Designing a minibinder for a winged helix-turn-helix regulator

An arginine stands out beside a largely hydrophobic patch on the target, a winged helix-turn-helix transcriptional regulator from Alphaproteobacteria. The starting design, a 79-residue minibinder, meets the patch with its third and fourth helices and hydrogen-bonds to the arginine through the loop between them. All structures and binding outcomes here are computed, and none has been measured.

Target sequence: MLDPTLAALSDPNRRAILARLAEGEATVAEIAAPLPISQPAVSHHLKVLEEAGLILRRVDGQRRPCRIAPDALAPLEAWITRLRSAMEHNYQHLDAILAEAPEGD

Starting binder sequence: SDYEEEFKEKTKEIALEGGVSEERAEEIGEKAVEIAKGGEEFLAKALFLVIIAVPGLDYESIKKALETLFEIAMKMYNQ

A model of the two together, with the target as the first chain:
Amino acid sequence: MLDPTLAALSDPNRRAILARLAEGEATVAEIAAPLPISQPAVSHHLKVLEEAGLILRRVDGQRRPCRIAPDALAPLEAWITRLRSAMEHNYQHLDAILAEAPEGD
Amino acid sequence: SDYEEEFKEKTKEIALEGGVSEERAEEIGEKAVEIAKGGEEFLAKALFLVIIAVPGLDYESIKKALETLFEIAMKMYNQ
Repeated sequence: MLDPTLAALSDPNRRAILARLAEGEATVAEIAAPLPISQPAVSHHLKVLEEAGLILRRVDGQRRPCRIAPDALAPLEAWITRLRSAMEHNYQHLDAILAEAPEGD
Repeated sequence: SDYEEEFKEKTKEIALEGGVSEERAEEIGEKAVEIAKGGEEFLAKALFLVIIAVPGLDYESIKKALETLFEIAMKMYNQ
């Protein structure tokens, strides 16, 4: 799951879009206004981000605001958990090795 | 702790290499360590904010940044 998230984040325009959404919800027009890319390009990037699970869109009357998805960080959280577990396994293995080694071995 | 300072300074280093100004890199480092200090449950948020705040990171740089900051963070949490 982390690889699709990192692939979506690899584009600097998509990171800029997410940085704007970290400040609050925004429509395509609001996102595009400060960026050097067109609204159609922003819309394409938003589809990539939505497919990666990083944003949600909703309908609010005529507005279609985007926001960072509530579970956007789940792949990164899972990755952290796996790395911590791997570190704990390595420590337990090292401890077992050290417990078996006699002095002066 | 020394590891909190290490986390902040490495984040600043990553941001500077990614093309942000010294002042902005300092802000990113301060914010990231403040979030990460809250405990392991906040580490994903801290890492995410670093990634999205630094425009010059490519895919391999993002991976290396995540791994490096993770390792420092684990030292912070084990003290």

Each step mutates the reference, meaning the best binder design so far. Mutations are carried forward only when the variant becomes the new reference.

1. Q: Binder I52 rests on target L18 and A19, and binder E67 on target W79. If I52K and E67K are made, would you predict a stronger or weaker binder? A: Much weaker, with no reliable bound arrangement predicted. Putting a charge against hydrophobic side chains is a plausible cause, though the two mutations cannot be judged separately.

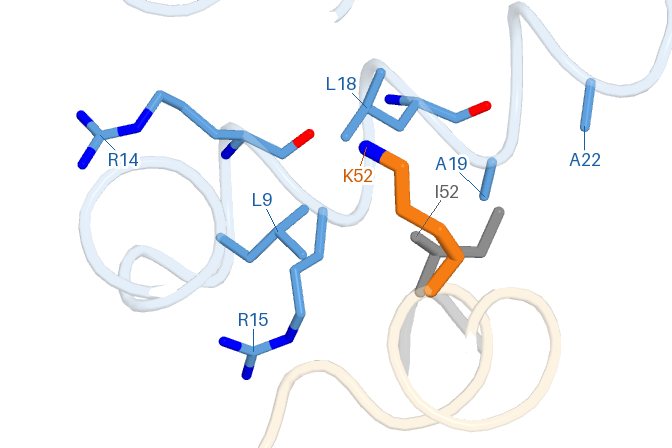
I52K, overlaid on the earlier design's pose, with the old side chain gray, the new one orange and target L9, R14, R15, L18, A19 and A22 blue. Each close-up shows one of several predicted models, with close polar atoms joined by dashes; the text counts only contacts that most of the models share.

2. Q: Binder A44, in helix 3, sits against target L76 and E77. Is A44N likely to reinforce the interaction? A: No, it is predicted to undermine it severely. The binder has no clear placement, which suggests that this close approach of helices cannot accommodate a larger, polar side chain.

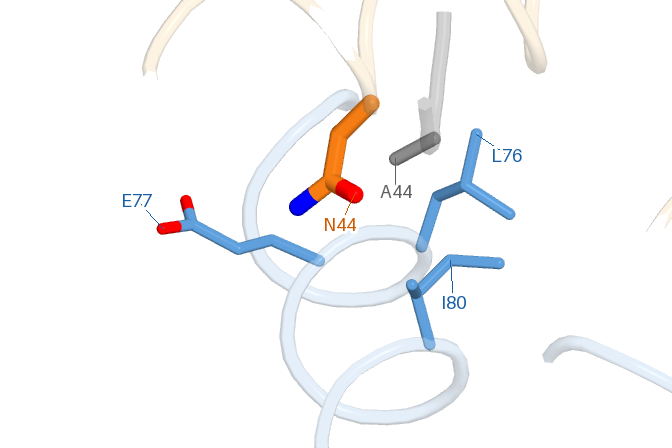
A44N beside target L76, E77 and I80.

3. Q: Binder I62, in helix 4, only grazes target L6, L9, S10 and R15. Would you expect the I62V variant to bind more weakly than the reference, or more strongly? A: More weakly, by prediction. V62 and binder I51 gain contact with target R15, and binder L47 with target I80, but binder F48 loses target L9 and binder L66 loses target L76. The smaller side chain may unsettle the surrounding hydrophobic packing.

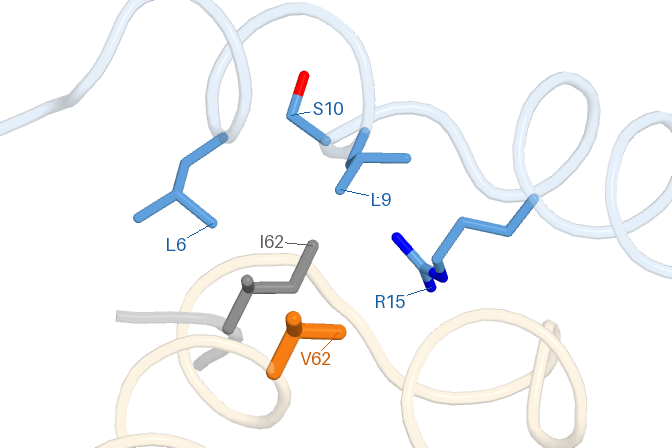
I62V with target L6, L9, S10 and R15.

4. Q: Binder I52, in helix 3, touches target L18 and A19. If I52L is made, would you predict a stronger or weaker binder? A: The prediction is weaker. L52 keeps target L18 but not A19, while binder F48 and K63 lose target L9 and L6, respectively. Both side chains are hydrophobic and the same size, so shape probably matters here.

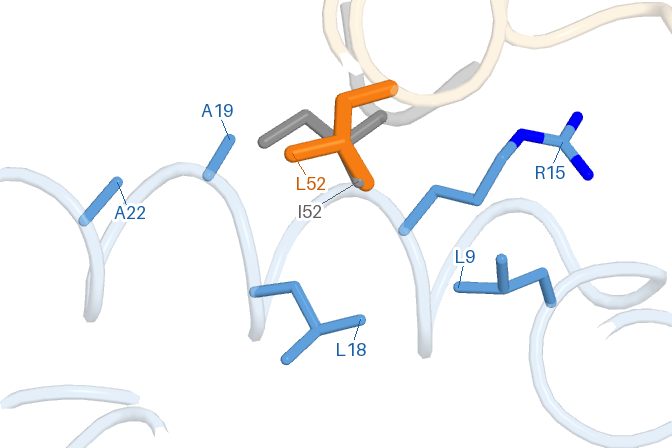
I52L near target L9, R15, L18, A19 and A22.

5. Q: Binder F70, in helix 4, lies against target W79, I80 and L83. Is F70Y likely to reinforce the interaction? A: No, the modelled interaction is undermined. Of the three, Y70 retains only L83, and binder M74 loses target M87, although binder K45 and I62 now reach target L73 and R15, respectively. The added hydroxyl may be poorly suited to these nonpolar surroundings.

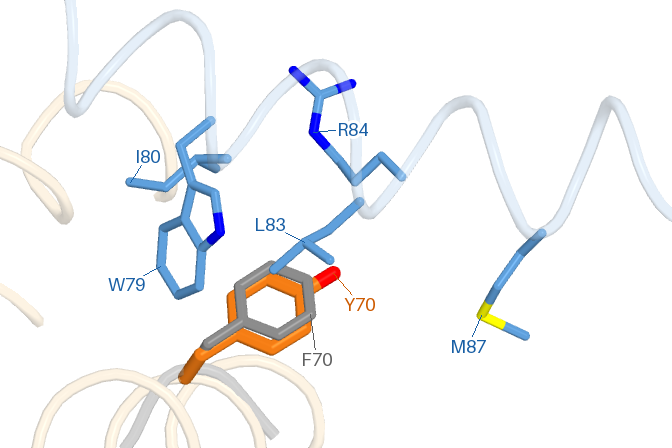
F70Y with target W79, I80, L83, R84 and M87.

6. Q: Binder L43 contacts target I80, and binder Y59 contacts target L6 and S10. Would you expect the variant with L43I and Y59A to bind more weakly than the reference, or more strongly? A: Far more weakly, with no dependable complex predicted. Removing the tyrosine ring probably costs packing, and isoleucine's branching near the backbone may fit badly, but either mutation could dominate.

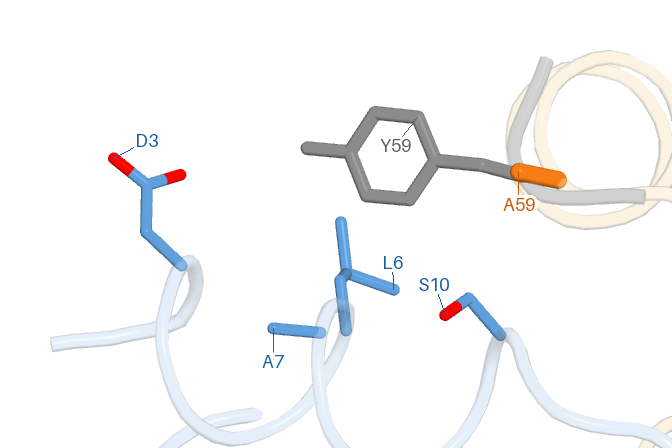
Y59A beside target D3, L6, A7 and S10.

7. Q: Binder E17, in helix 1, makes no lasting contact with the target. If E17N is made, would you predict a stronger or weaker binder? A: Stronger, as computed, and this variant becomes the reference. N17 has no consistent target partner either, so the contacts do not explain the gain.

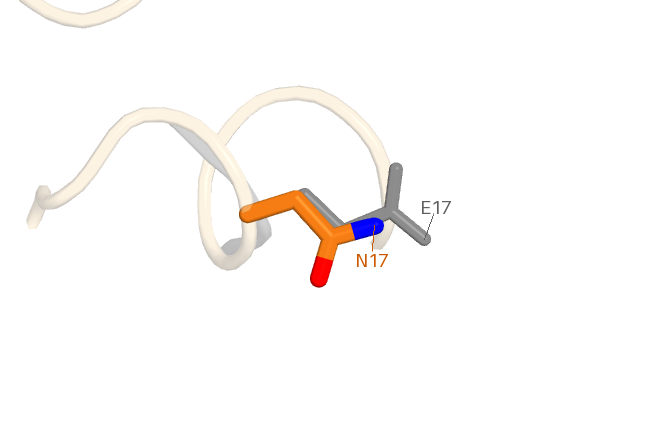
E17N, with no target residue near enough to draw.

8. Q: Binder V54, in the loop, makes a backbone hydrogen bond to target R15. Is V54T likely to reinforce the interaction? A: No, it is predicted to undermine it. T54 keeps the bond, so the contacts offer no explanation. A hydroxyl in place of a methyl group might disturb the loop's own packing.

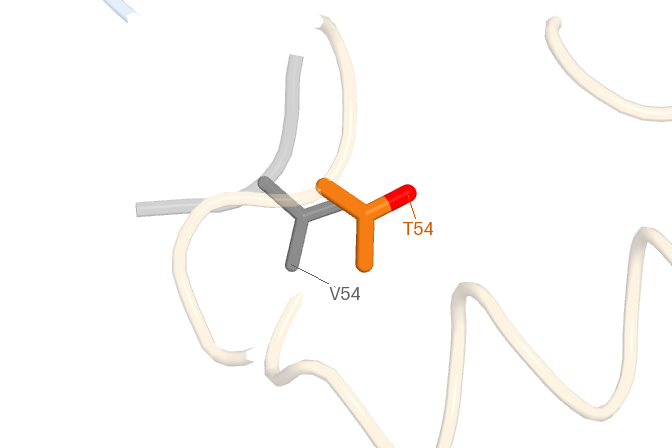
V54T, with no target residue within drawing range.

9. Q: Binder F48 touches target L9, L18 and L73, while binder I51 touches target L9 and makes a backbone hydrogen bond to target R15. Would you expect the variant with F48E and I51V to bind more weakly than the reference, or more strongly? A: Much more weakly, according to the prediction, which finds no convincing way to seat it. Burying a carboxylate among leucines is the likelier problem, though the shorter valine may contribute.

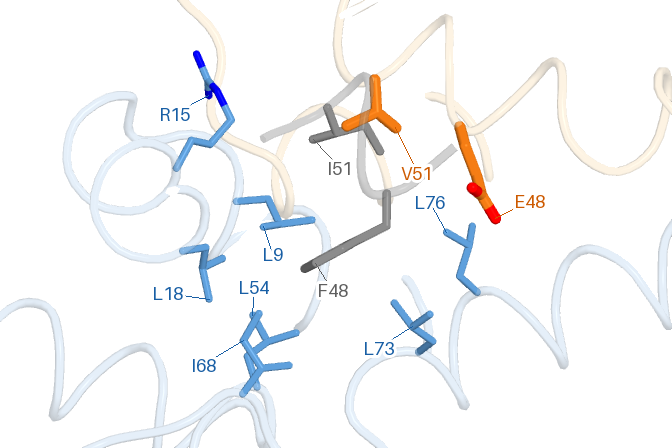
F48E and I51V, overlaid on the earlier design's pose, with target L9, R15, L18, L54, I68, L73 and L76.

10. Q: Binder L66, in helix 4, leans on target L76 and W79. If L66P is made, would you predict a stronger or weaker binder? A: Weaker, as modelled. P66 keeps only target W79, binder F70 loses that tryptophan, and binder I51 loses its hydrogen bond to target R15. Binder K45 gains target L73 and binder I62 gains target R15, but proline's short reach and tendency to distort helices probably outweigh this.

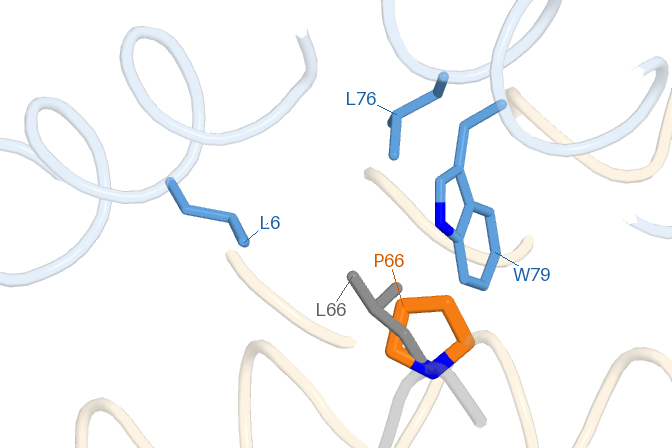
L66P near target L6, L76 and W79.

11. Q: Binder A44 meets target L76 and E77, and binder F70 now spans target W79, I80, L83, R84 and M87. Are A44R and F70G together likely to reinforce the interaction? A: No, they are predicted to undermine it badly, leaving no trustworthy pose. Arginine may crowd a tight spot, while glycine removes a broad hydrophobic contact and may loosen the helix. Their shares of the loss are unknown.

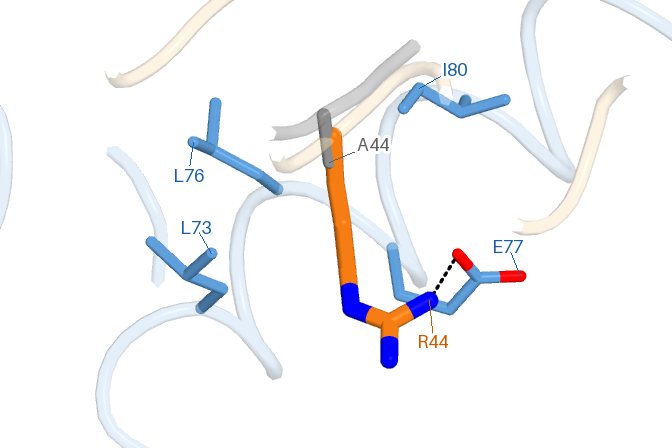
A44R with target L73, L76, E77 and I80.

12. Q: Binder E40, in helix 3, lies against target R84 and forms a salt bridge with it. Would you expect the E40I variant to bind more weakly than the reference, or more strongly? A: More strongly, by prediction, so E40I joins E17N in the reference. The salt bridge goes, and I40 settles on target I80. Extending the hydrophobic interface may be worth more than an ion pair that competes with water.

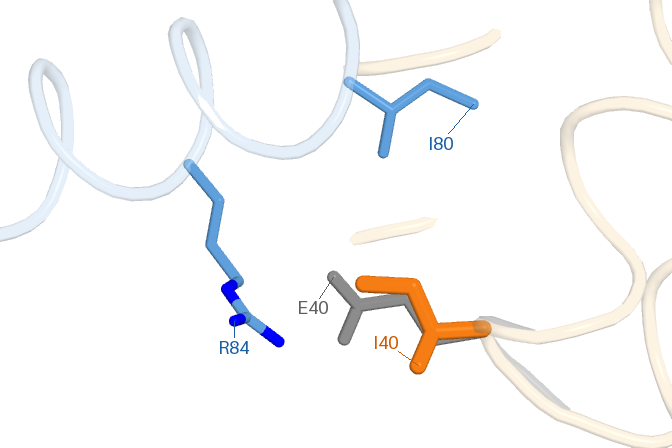
E40I beside target I80 and R84.

13. Q: Binder L57, in the loop, makes a backbone hydrogen bond to target R15. If L57F is made, would you predict a stronger or weaker binder? A: The computed result is weaker. F57 keeps its bond, but binder I51 loses its own to the same arginine, and binder Y59 loses target S10. The bulkier ring may shift the residues flanking the loop.

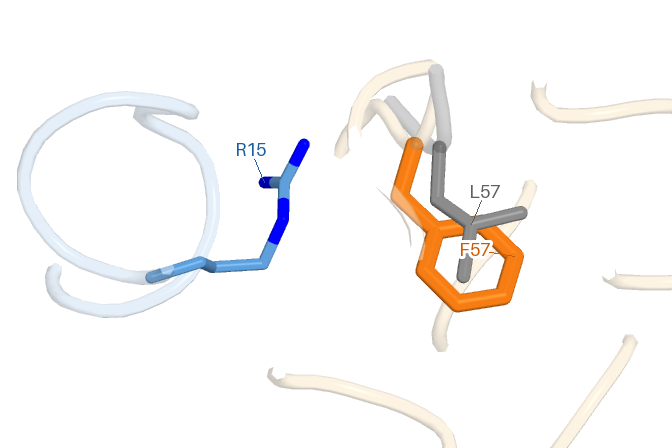
L57F with target R15.

14. Q: Binder L43 touches target I80, and binder A44 nestles against target L73, L76 and E77. Are L43R and A44V together likely to reinforce the interaction? A: No, the predicted interaction is greatly undermined, and the binder's position becomes uncertain. Charge against the target's isoleucine, extra bulk at binder position 44, or both could be responsible.

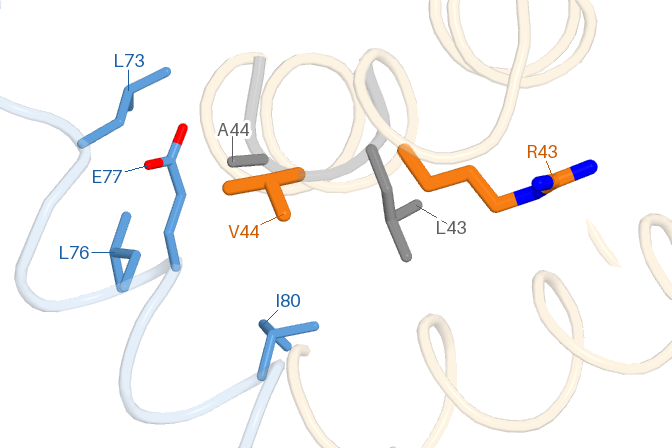
L43R and A44V near target L73, L76, E77 and I80.

15. Q: Binder L47, in helix 3, just brushes target L76, W79 and I80. Would you expect the L47Y variant to bind more weakly than the reference, or more strongly? A: Far more weakly, as modelled. Y47 engages target W79 and I80, and binder F48 gains target I68 and L76. However, binder L66, F70 and M74 lose target L76, W79 and R84, respectively, suggesting that the rigid ring wedges helix 4 away.

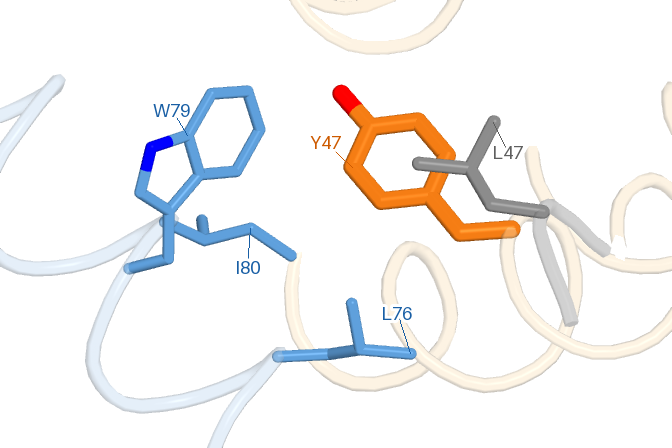
L47Y with target L76, W79 and I80.

16. Q: Binder L43, in helix 3, rests on target I80. If L43F is made, would you predict a stronger or weaker binder? A: The prediction is much weaker. F43 still touches target I80, but binder I40 no longer does, and binder F70 loses target W79. The larger side chain seems to displace its neighbours.

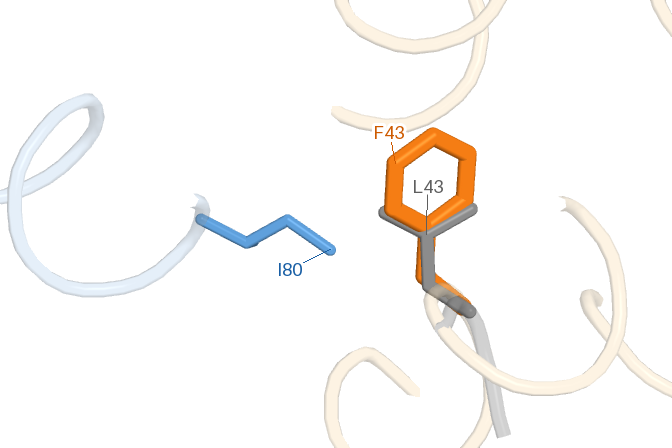
L43F beside target I80.

17. Q: Binder L47 lightly touches target L76, W79 and I80, and binder G56, in the loop, skims target R15. Are L47M and G56E together likely to reinforce the interaction? A: Yes, it is predicted to be reinforced, and both enter the reference. M47 fits against target L76 and I80, while E56 still only skims target R15. Binder I62 gains target S10, and binder I51 loses its hydrogen bond to target R15. Flexible methionine may fill space that tyrosine overcrowds, and glutamate may complement the arginine's charge, but neither can be credited alone.

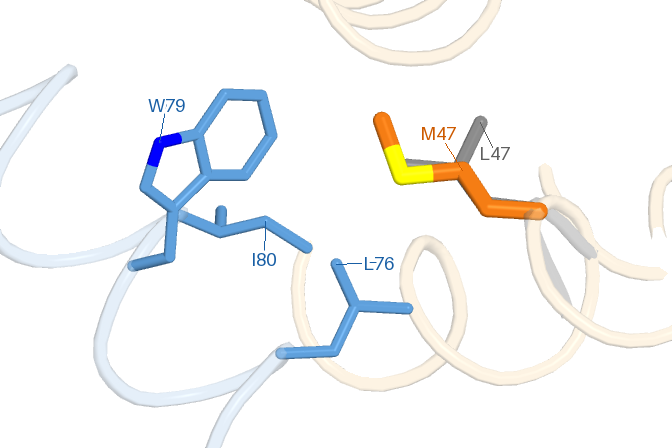
L47M with target L76, W79 and I80.

The best design overall comes from step 17 and carries E17N, E40I, L47M and G56E. It is predicted to be a far better binder than the start, and its interface is modelled with confidence.

Final binder sequence: SDYEEEFKEKTKEIALNGGVSEERAEEIGEKAVEIAKGGIEFLAKAMFLVIIAVPELDYESIKKALETLFEIAMKMYNQ

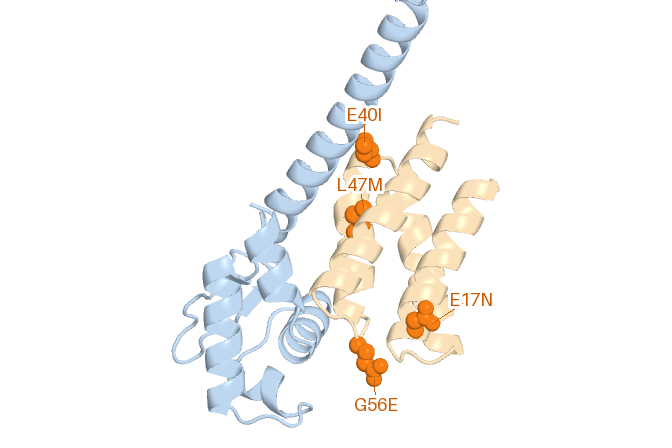
The whole final complex, with the target pale blue, the binder pale orange and the side chains changed by E17N, E40I, L47M and G56E as orange spheres.

For this target, the predictions favor a closely fitted hydrophobic face. On binder helix 3, they favor nonaromatic, nonpolar side chains (I40, L43 and M47) around target I80, and a small alanine at 44 against target L73, L76 and E77. Binder F48 supplies a ring for target L18 and L73, and isoleucine at 52 suits target L18 and A19 better than leucine does.

The favored binder loop keeps V54, P55 and L57, whose backbones hydrogen-bond to target R15. On helix 4, binder Y59 covers target L6, A7 and S10 and hydrogen-bonds to target D3, binder I62 meets target L9 and S10, and binder L66 meets target L76 and W79. Binder F70 sets a nonpolar ring against target I80, L83, R84 and M87, with binder M74 sharing the last two.

The predictions argue against aromatic rings at binder positions 43 and 47, larger residues at 44, hydroxyls at 54 and 70, a ring at 57, shortening at 62 and proline at 66. Charges in the hydrophobic face and removal of the rings at 59 and 70 also look unfavorable, although that evidence comes only from paired mutations.